The target was a peptidoglycan-binding domain-containing protein from Priestia, and its sequence here may represent just one domain.

Target sequence: MLIKYGDRGNQVQLIQRMLIHLGYSLFGGADGIFGSSTLKAVEAFQQALYLQVDGLVGPKTLEKLYIKFNKTMF

Starting design, a 78-residue minibinder: MPKKMSRKEVKEAIKRFKERLKELNERGKISDIDYDIRIQFFDLLDEAEGDYAENEEFYEILVKILEAQSKVLKKLEE

Predicted starting complex, target first:
Amino acid sequence: MLIKYGDRGNQVQLIQRMLIHLGYSLFGGADGIFGSSTLKAVEAFQQALYLQVDGLVGPKTLEKLYIKFNKTMF
Amino acid sequence: MPKKMSRKEVKEAIKRFKERLKELNERGKISDIDYDIRIQFFDLLDEAEGDYAENEEFYEILVKILEAQSKVLKKLEE
Repeated sequence: MLIKYGDRGNQVQLIQRMLIHLGYSLFGGADGIFGSSTLKAVEAFQQALYLQVDGLVGPKTLEKLYIKFNKTMF
Repeated sequence: MPKKMSRKEVKEAIKRFKERLKELNERGKISDIDYDIRIQFFDLLDEAEGDYAENEEFYEILVKILEAQSKVLKKLEE
């Protein structure tokens, strides 16, 4: 499973919703479109978590994203 | 010794977490937004079920996610 620039749909929206909750700014919000704003946020998240900064949301990035989201506990 | 879960056991674990999340939301223990995001995430895991059954790295990641979720839910259910 790999979610990347140019993808669309509910999986993209989920990633965007978690990034927004973690404080990343996304033009257009969680619109379900993996554009340049989402790419920059993913790269910034990967850098902050000492992951490979490739802009690709694979299993490891998804794990870190959800675990960080899970700890915020709205 | 951690026991590796079968595909059926993973599916049942995901289903059970969705049910627990629904119960907590109905009791006002978690917000509608929090509930929606968590359900959306577990739907993604359910759709990827075939991948994690044949990919040991993905399976390990899935187990970490389920463990983290279990800790949060236990605290909310107390």

The site lay mostly on the target's helices. It combined nonpolar and aromatic residues, including Leu14, Pro59, Leu62, Tyr66 and Phe69, with polar ones such as Arg17, Glu63 and Asn70. The binder met it with its second and third helices. All structures and binding outcomes described here were computed, not measured.

## Design 1: Asp34Val/Gln40Ser

In the binder's second helix, Asp34 grazed target Phe69 and Phe74, while Gln40 rested on target Leu14 and hydrogen-bonded to Arg17 and the Asn10 backbone. With Asp34Val/Gln40Ser in place, the binder was predicted to underperform the starting design. Val34 made only faint contacts, and Ser40 kept just Leu14. Serine was probably too short to reach the polar partners, although either mutation could have contributed.

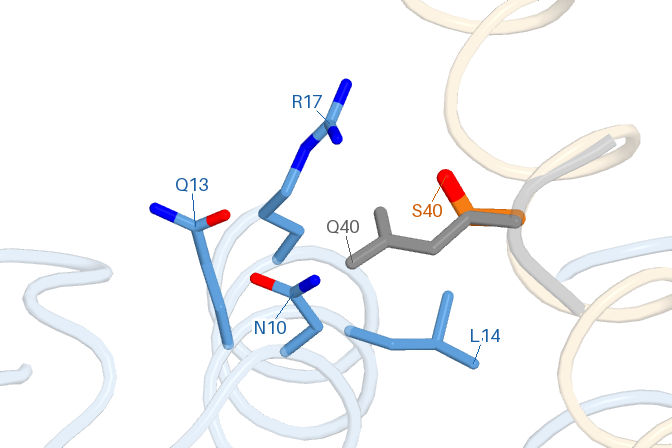
Gln40Ser is shown near target Asn10, Leu14 and Arg17, with the old side chain gray, the new one orange and target residues blue. The close-ups each come from a single predicted structure, whose polar contacts are dashed; some don't hold up in repeat predictions, and the text doesn't count them.

## Design 2: Ile37Tyr

Binder Ile37, in the second helix, lay against target Arg17, His21 and Phe69. Modelled binding for Ile37Tyr came out as a loss relative to the start. Tyr37 kept Arg17 and Phe69 but gave up His21, and binder Arg38 lost its packing on Phe69. The larger ring may have fitted this space poorly.

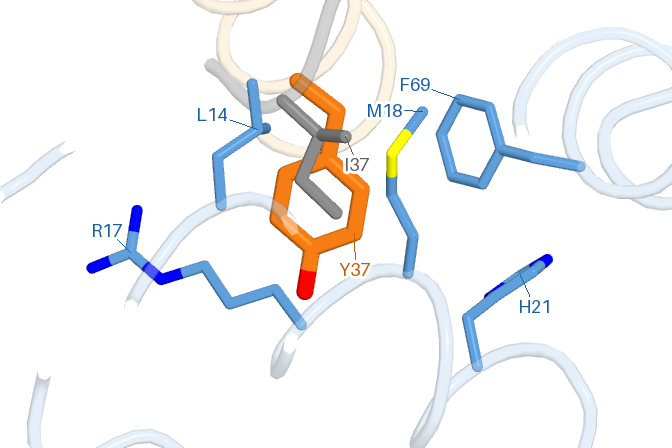
Ile37Tyr is shown with target Arg17, His21 and Phe69.

## Design 3: Phe42Trp/Ile61Thr

Binder Phe42 brushed target Tyr66, and Ile61, in the third helix, covered target Pro59, Lys60 and Glu63. The Phe42Trp/Ile61Thr variant showed reduced predicted binding. Trp42 remained marginal, Thr61 lost Lys60, and the backbone of binder Ala68 lost its hydrogen bond to target Asn70. Smaller, more polar threonine plausibly covered its patch less well.

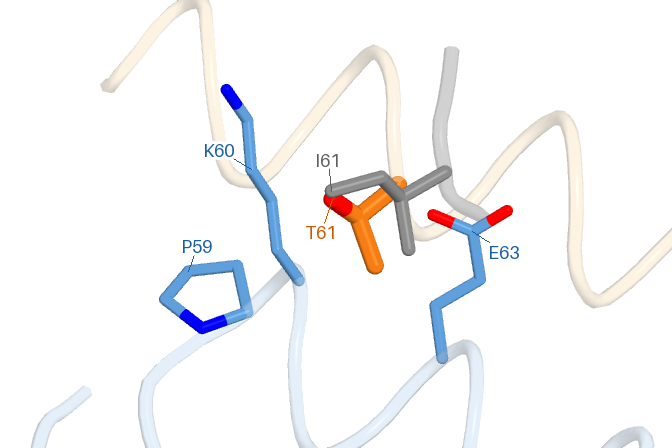
Ile61Thr is shown with target Pro59, Lys60 and Glu63.

## Design 4: Phe42Pro/Leu44Ile

These mutations replaced binder Phe42, near target Tyr66, and binder Leu44, which sat against target Met1 and Gln11. The variant was predicted to bind far worse. It could not be placed reliably on the target, so its contacts were unknown. Proline lacks the backbone hydrogen that a helix relies on and may have disrupted the second helix.

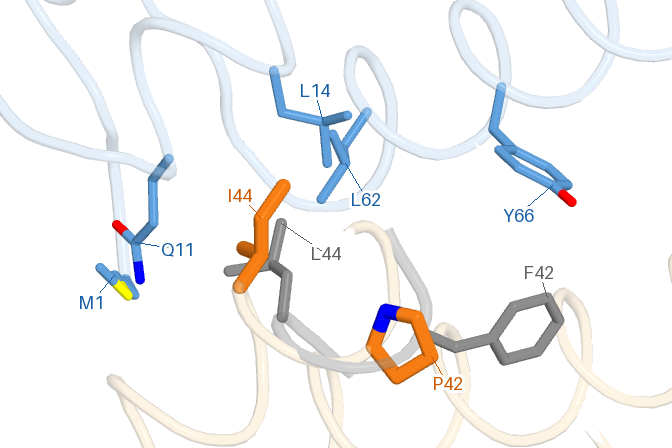
Phe42Pro/Leu44Ile is shown with target Met1, Gln11 and Tyr66.

## Design 5: Gln69Glu/Val72Leu

In the binder's third helix, Gln69 hydrogen-bonded to target Tyr66, and Val72 leaned on target Asn70. Gln69Glu/Val72Leu strengthened predicted binding and was carried forward. Glu69 packed against Tyr66 and hydrogen-bonded to both it and Asn70, while Leu72 reached target Phe74. The backbone bond from binder Ala68 to Asn70 disappeared. Leucine's longer nonpolar reach may have helped, but the two mutations were not separated.

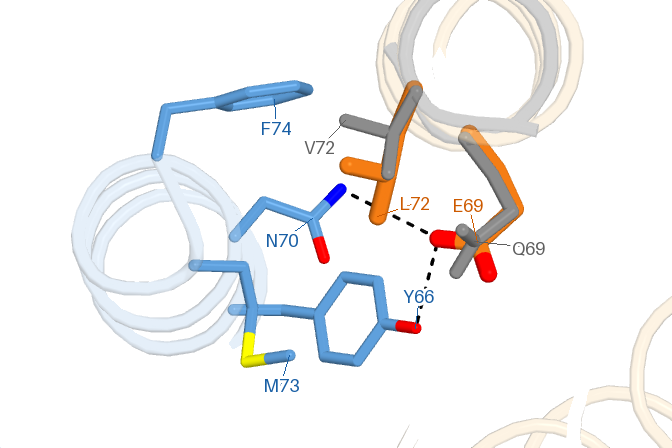
Gln69Glu/Val72Leu is shown with target Tyr66, Asn70 and Phe74.

## Design 6: Arg38Gln

Binder Arg38, in the second helix, hydrogen-bonded to target Tyr66 and Asn70 and touched Phe69. With Arg38Gln, affinity was expected to increase, making this the best design so far. Gln38 kept the Tyr66 bond and nestled against target Tyr66, Phe69 and Met73. Binder Leu72 gained contact with Asn70, though binder Asp36 lost a salt bridge to target Arg17. A shorter, neutral side chain apparently suited this largely aromatic patch.

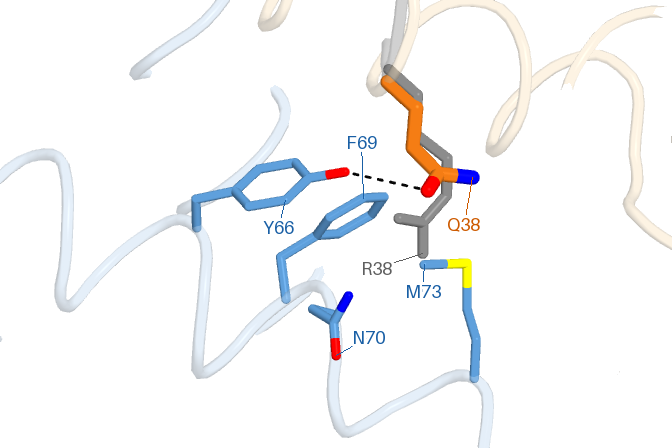
Arg38Gln is shown with target Tyr66, Phe69, Asn70 and Met73.

## Design 7: Glu69Asp/Lys75Glu

Binder Glu69 hydrogen-bonded to target Tyr66 and Asn70, and binder Lys75 lay on target Phe74. With Glu69Asp/Lys75Glu in place, the binder was predicted to fall far behind the best design so far. Both new residues kept those partners, so the contacts did not explain the loss.

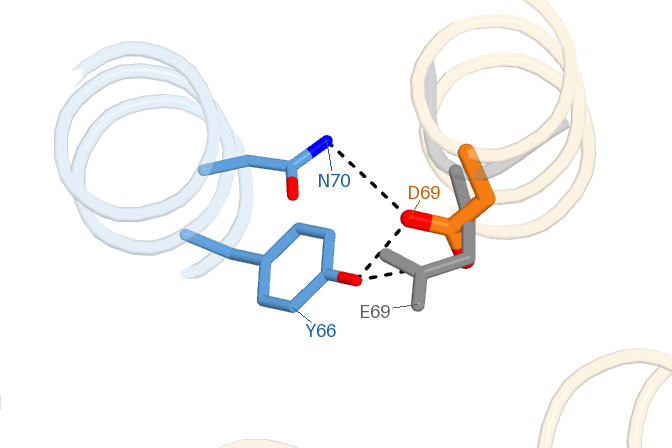
Glu69Asp is shown with target Tyr66 and Asn70.

## Design 8: Gln40Asp/Phe41Asn

Binder Gln40 contacted target Asn10, Leu14 and Arg17, while its neighbor Phe41 sat among target Leu14, Leu62 and Tyr66. Computed binding for Gln40Asp/Phe41Asn amounted to a large loss. No dependable model of the complex emerged. Putting a small polar amide into a hydrophobic cluster was a plausible cause.

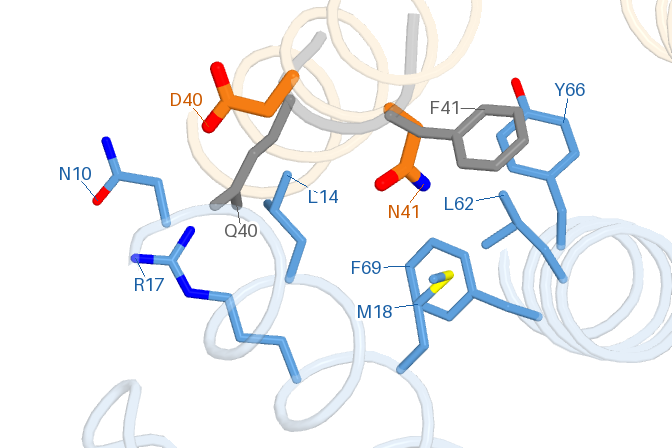
Gln40Asp/Phe41Asn is shown with target Leu14, Arg17, Leu62 and Tyr66.

## Design 9: Phe41Ala/Leu76Glu

Binder Phe41 occupied that same cluster, and Leu76, near the binder's end, skimmed target Met73. The Phe41Ala/Leu76Glu variant showed sharply reduced predicted binding. Ala41 kept target Leu14 and Tyr66 but no longer reached Leu62. Glu76 met target Phe74, while binder Glu69, Leu72 and Lys75 lost contacts. Removing the ring probably left the cluster underfilled.

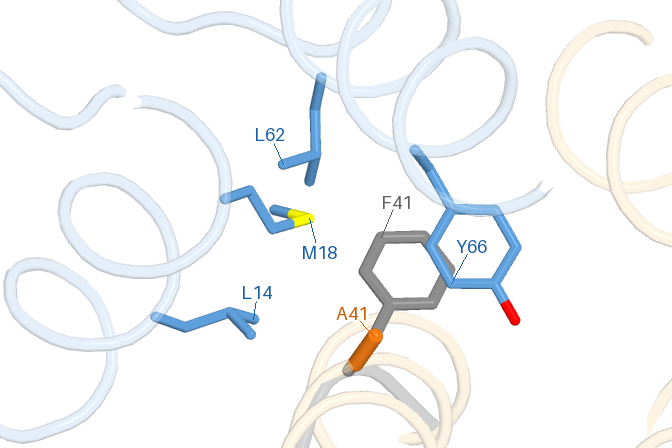
Phe41Ala is shown with target Leu14, Leu62 and Tyr66.

## Design 10: Phe41Asn/Glu69Gln

Binder Phe41, among target Leu14, Leu62 and Tyr66, was next changed together with Glu69, the hydrogen-bond partner of target Tyr66 and Asn70. The variant was predicted to bind far worse. Its position on the target was uncertain. Losing Phe41 was the feature it shared with the previous two designs, which pointed to the ring's importance.

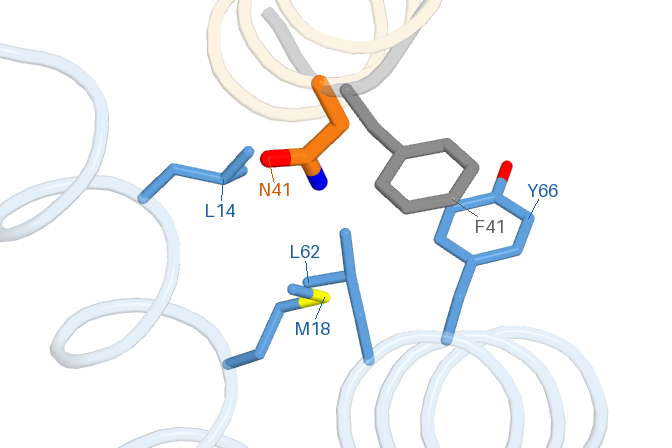
Phe41Asn is overlaid on the earlier design's pose, with target Leu14, Leu62 and Tyr66.

## Design 11: Asp34Tyr/Glu57Arg/Ile61Arg

In the binder, Asp34 rested on target Met73, Glu57 grazed target Lys60, and Ile61 covered target Pro59, Lys60 and Glu63. The three mutations greatly weakened predicted binding. Tyr34 added target Phe69, Arg57 found no stable partner, and Arg61 formed a salt bridge with Glu63 but left Pro59 and Lys60. Lost packing and extra positive charge near Lys60 may have outweighed the new contacts.

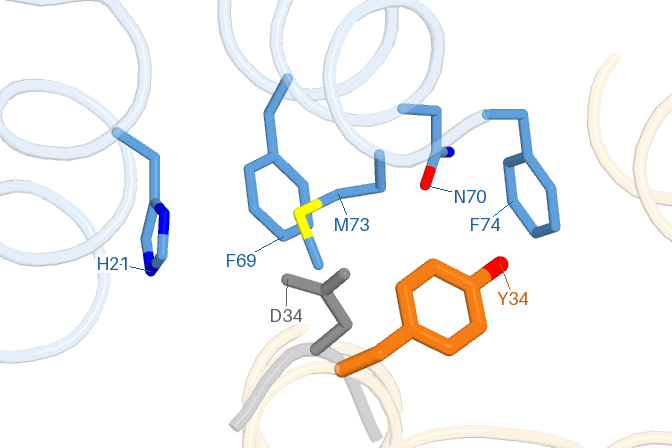
Asp34Tyr is shown with target Phe69 and Met73.

## Design 12: Met5Leu/Gln40Ser/Ala68Ser

Met5, in a binder loop, had no lasting target contact. Binder Gln40 engaged target Asn10, Leu14 and Arg17, and binder Ala68 brushed target Ile67 and Asn70. With all three mutated, affinity was expected to drop steeply. Ser40 again lost the hydrogen bonds, while contacts at the other two positions were unchanged. That loss probably contributed, but did not explain why the drop exceeded that of design 1.

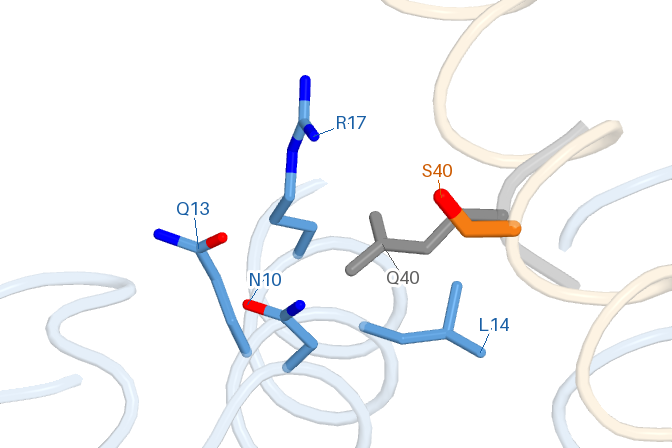
Gln40Ser is shown with target Asn10, Leu14 and Arg17.

## Design 13: Gln40Asp/Phe58Lys

Binder Gln40 lay on target Leu14 and bonded to Asn10 and Arg17, while Phe58, in the third helix, pressed on target Pro59. With Gln40Asp/Phe58Lys in place, the binder was predicted to outbind the best design so far, and both mutations were kept. Asp40 retained Leu14 and formed a salt bridge with Arg17. Lys58 only grazed Pro59, which binder Tyr52 now covered. Charge pairing was a likely benefit, and the result further implicated Phe41Asn in design 8.

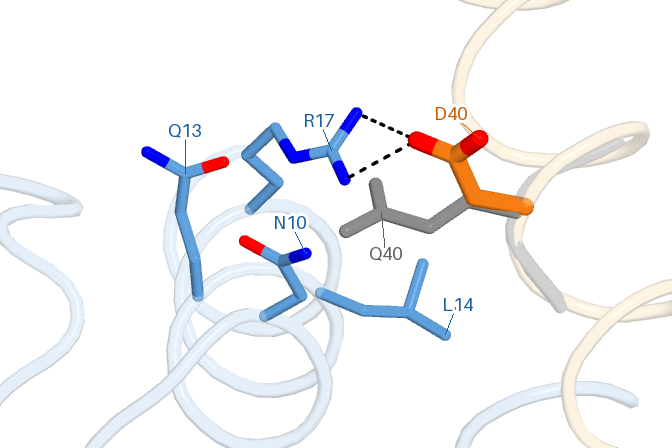
Gln40Asp is shown with target Asn10, Leu14 and Arg17.

## Design 14: Asp40Ser

Binder Asp40 touched target Leu14 and paired with Arg17. Modelled binding for Asp40Ser was a loss relative to the best design so far. Ser40 kept Leu14 without the salt bridge, so this single mutation supported the value of a negative charge here.

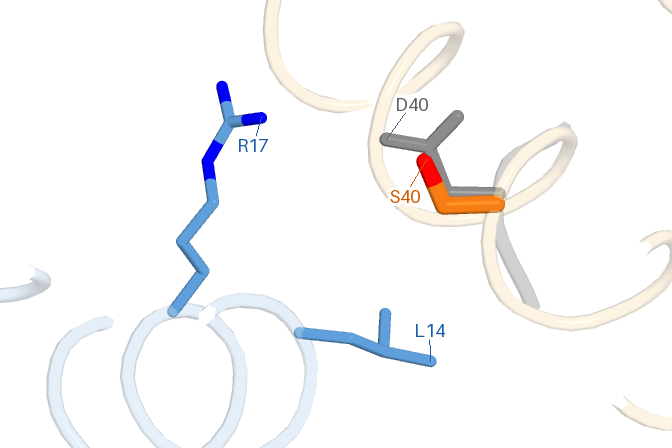
Asp40Ser is shown with target Leu14 and Arg17.

## Design 15: Lys64Arg/Ala68Ser

In the binder's third helix, Lys64 lay against target Glu63, and the Ala68 backbone was again hydrogen-bonded to target Asn70. The Lys64Arg/Ala68Ser variant showed reduced predicted binding. Arg64 gained a salt bridge to Glu63, but Ser68 lost the backbone bond and only skimmed target Ile67 and Asn70. Serine, which favors helices less than alanine does, may have been the liability.

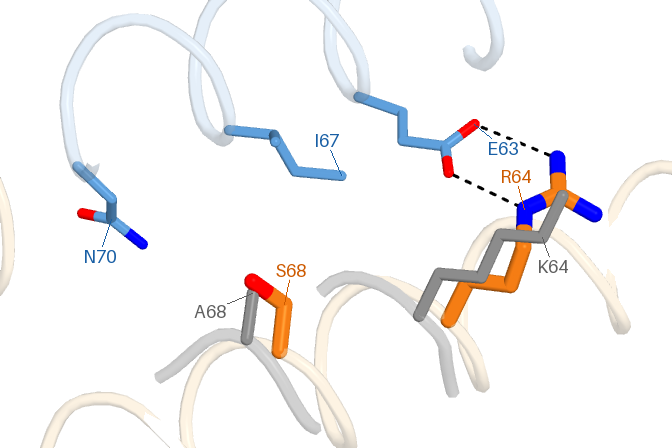
Lys64Arg/Ala68Ser is shown with target Glu63, Ile67 and Asn70.

## Design 16: Ile37Thr

Binder Ile37 now sat against target Arg17, Met18 and Phe69. The Ile37Thr variant was predicted to bind worse. Thr37 kept Phe69 and hydrogen-bonded to Arg17 but lost Met18. The polar bond apparently did not repay the lost nonpolar packing.

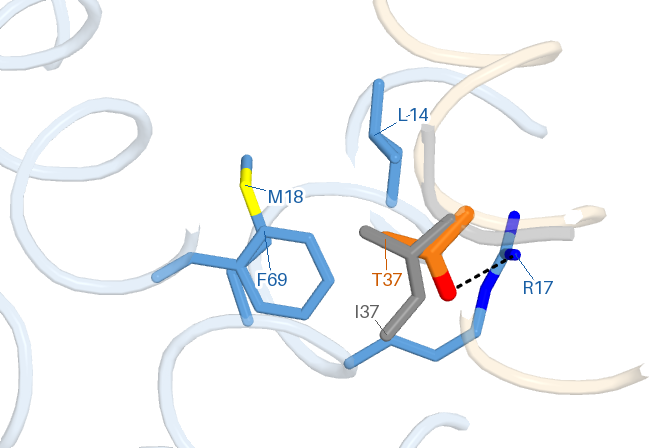
Ile37Thr is shown with target Arg17, Met18 and Phe69.

## Design 17: Asp34Phe/Ile37Leu

Binder Asp34 contacted target Phe69 and Met73, and binder Ile37 contacted target Arg17, Met18 and Phe69. Asp34Phe/Ile37Leu greatly weakened predicted binding. No trustworthy arrangement of the complex was found, so crowding by the new ring and leucine's different branching remained only possible explanations.

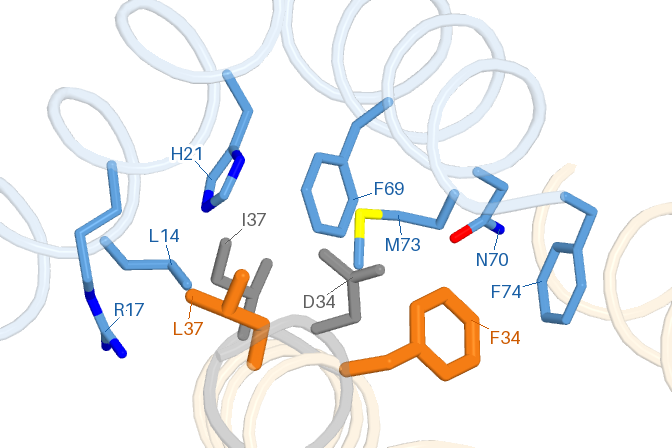
Asp34Phe/Ile37Leu is shown with target Arg17, Phe69 and Met73.

## Design 18: Ala48Asn/Tyr52Met/Glu69Gly

Late in the binder's second helix, Ala48 touched target Met1 and Tyr52 touched target Pro59. Binder Glu69 hydrogen-bonded to target Tyr66 and Asn70. With the three mutations, affinity was expected to increase, and all were carried forward. Asn48 kept Met1, Met52 spanned Met1 and Pro59, and Gly69 surrendered its hydrogen bonds. Binder Gln38, Phe41 and Ala68 gained contacts with target Asn70, Met18 and Tyr66, respectively. Flexible methionine and these adjustments may have outweighed the losses, but no single mutation could be credited.

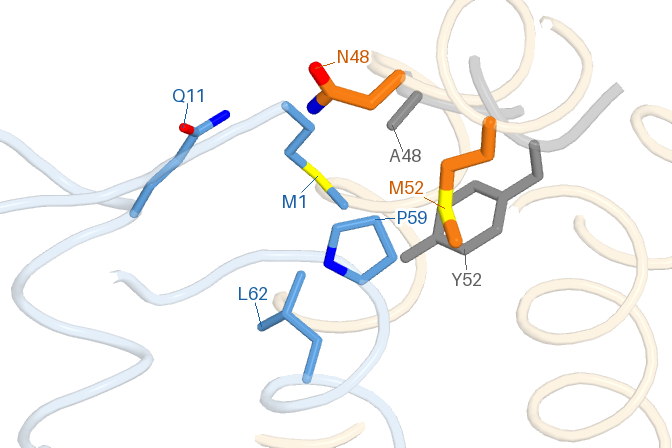
Ala48Asn/Tyr52Met is shown with target Met1 and Pro59.

## Design 19: Ile33Val/Lys64Arg/Lys74Thr

In the binder, Ile33 grazed target His21, Lys64 lay on target Glu63, and Lys74 had no consistent target partner. With Ile33Val/Lys64Arg/Lys74Thr in place, the binder was predicted to roughly match the best design so far, which was retained. Val33 and Thr74 made no stable target contacts, and Arg64 again formed a salt bridge with Glu63 without evident net benefit.

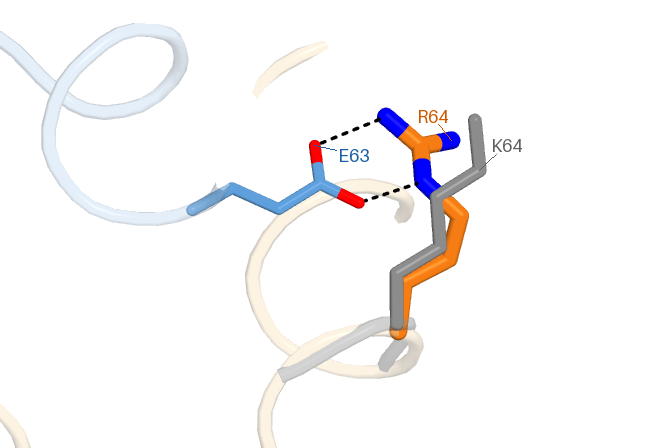
Lys64Arg is shown with target Glu63.

## What the predictions favored

Design 18 was the best overall, with far better predicted binding than the start and a confidently modelled interface. It carried Arg38Gln/Gln40Asp/Ala48Asn/Tyr52Met/Phe58Lys/Gln69Gly/Val72Leu.

Final sequence: MPKKMSRKEVKEAIKRFKERLKELNERGKISDIDYDIQIDFFDLLDENEGDMAENEEKYEILVKILEAGSKLLKKLEE

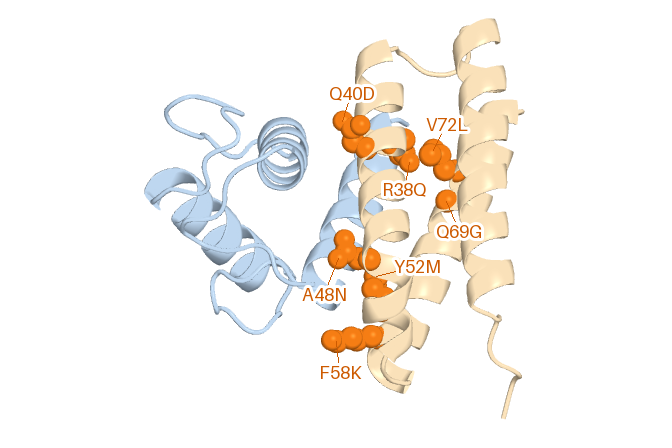
The final complex is shown with the target pale blue, the binder pale orange and side chains differing from the start as orange spheres.

The predictions favored a nonpolar center on the binder's second helix, with Phe41 among target Leu14, Met18, Leu62 and Tyr66, and Ile37 against target Arg17, Met18 and Phe69. Beside it, they favored neutral glutamine at binder position 38 for target Tyr66 and Asn70, and aspartate at 40 for target Arg17. Less directly, combined mutations supported nonpolar side chains at binder positions 52, 61 and 72, covering target Met1, Pro59 and Phe74.

The predictions disfavored tyrosine or threonine at binder position 37 and serine at 40. In combinations, they also disfavored small or polar residues at 41, proline at 42, serine at 68 and nonpolar or aromatic replacements for Asp34. Added salt bridges to target Glu63 never accompanied a predicted gain, so preserving close nonpolar packing appeared more useful than simply adding polar bonds.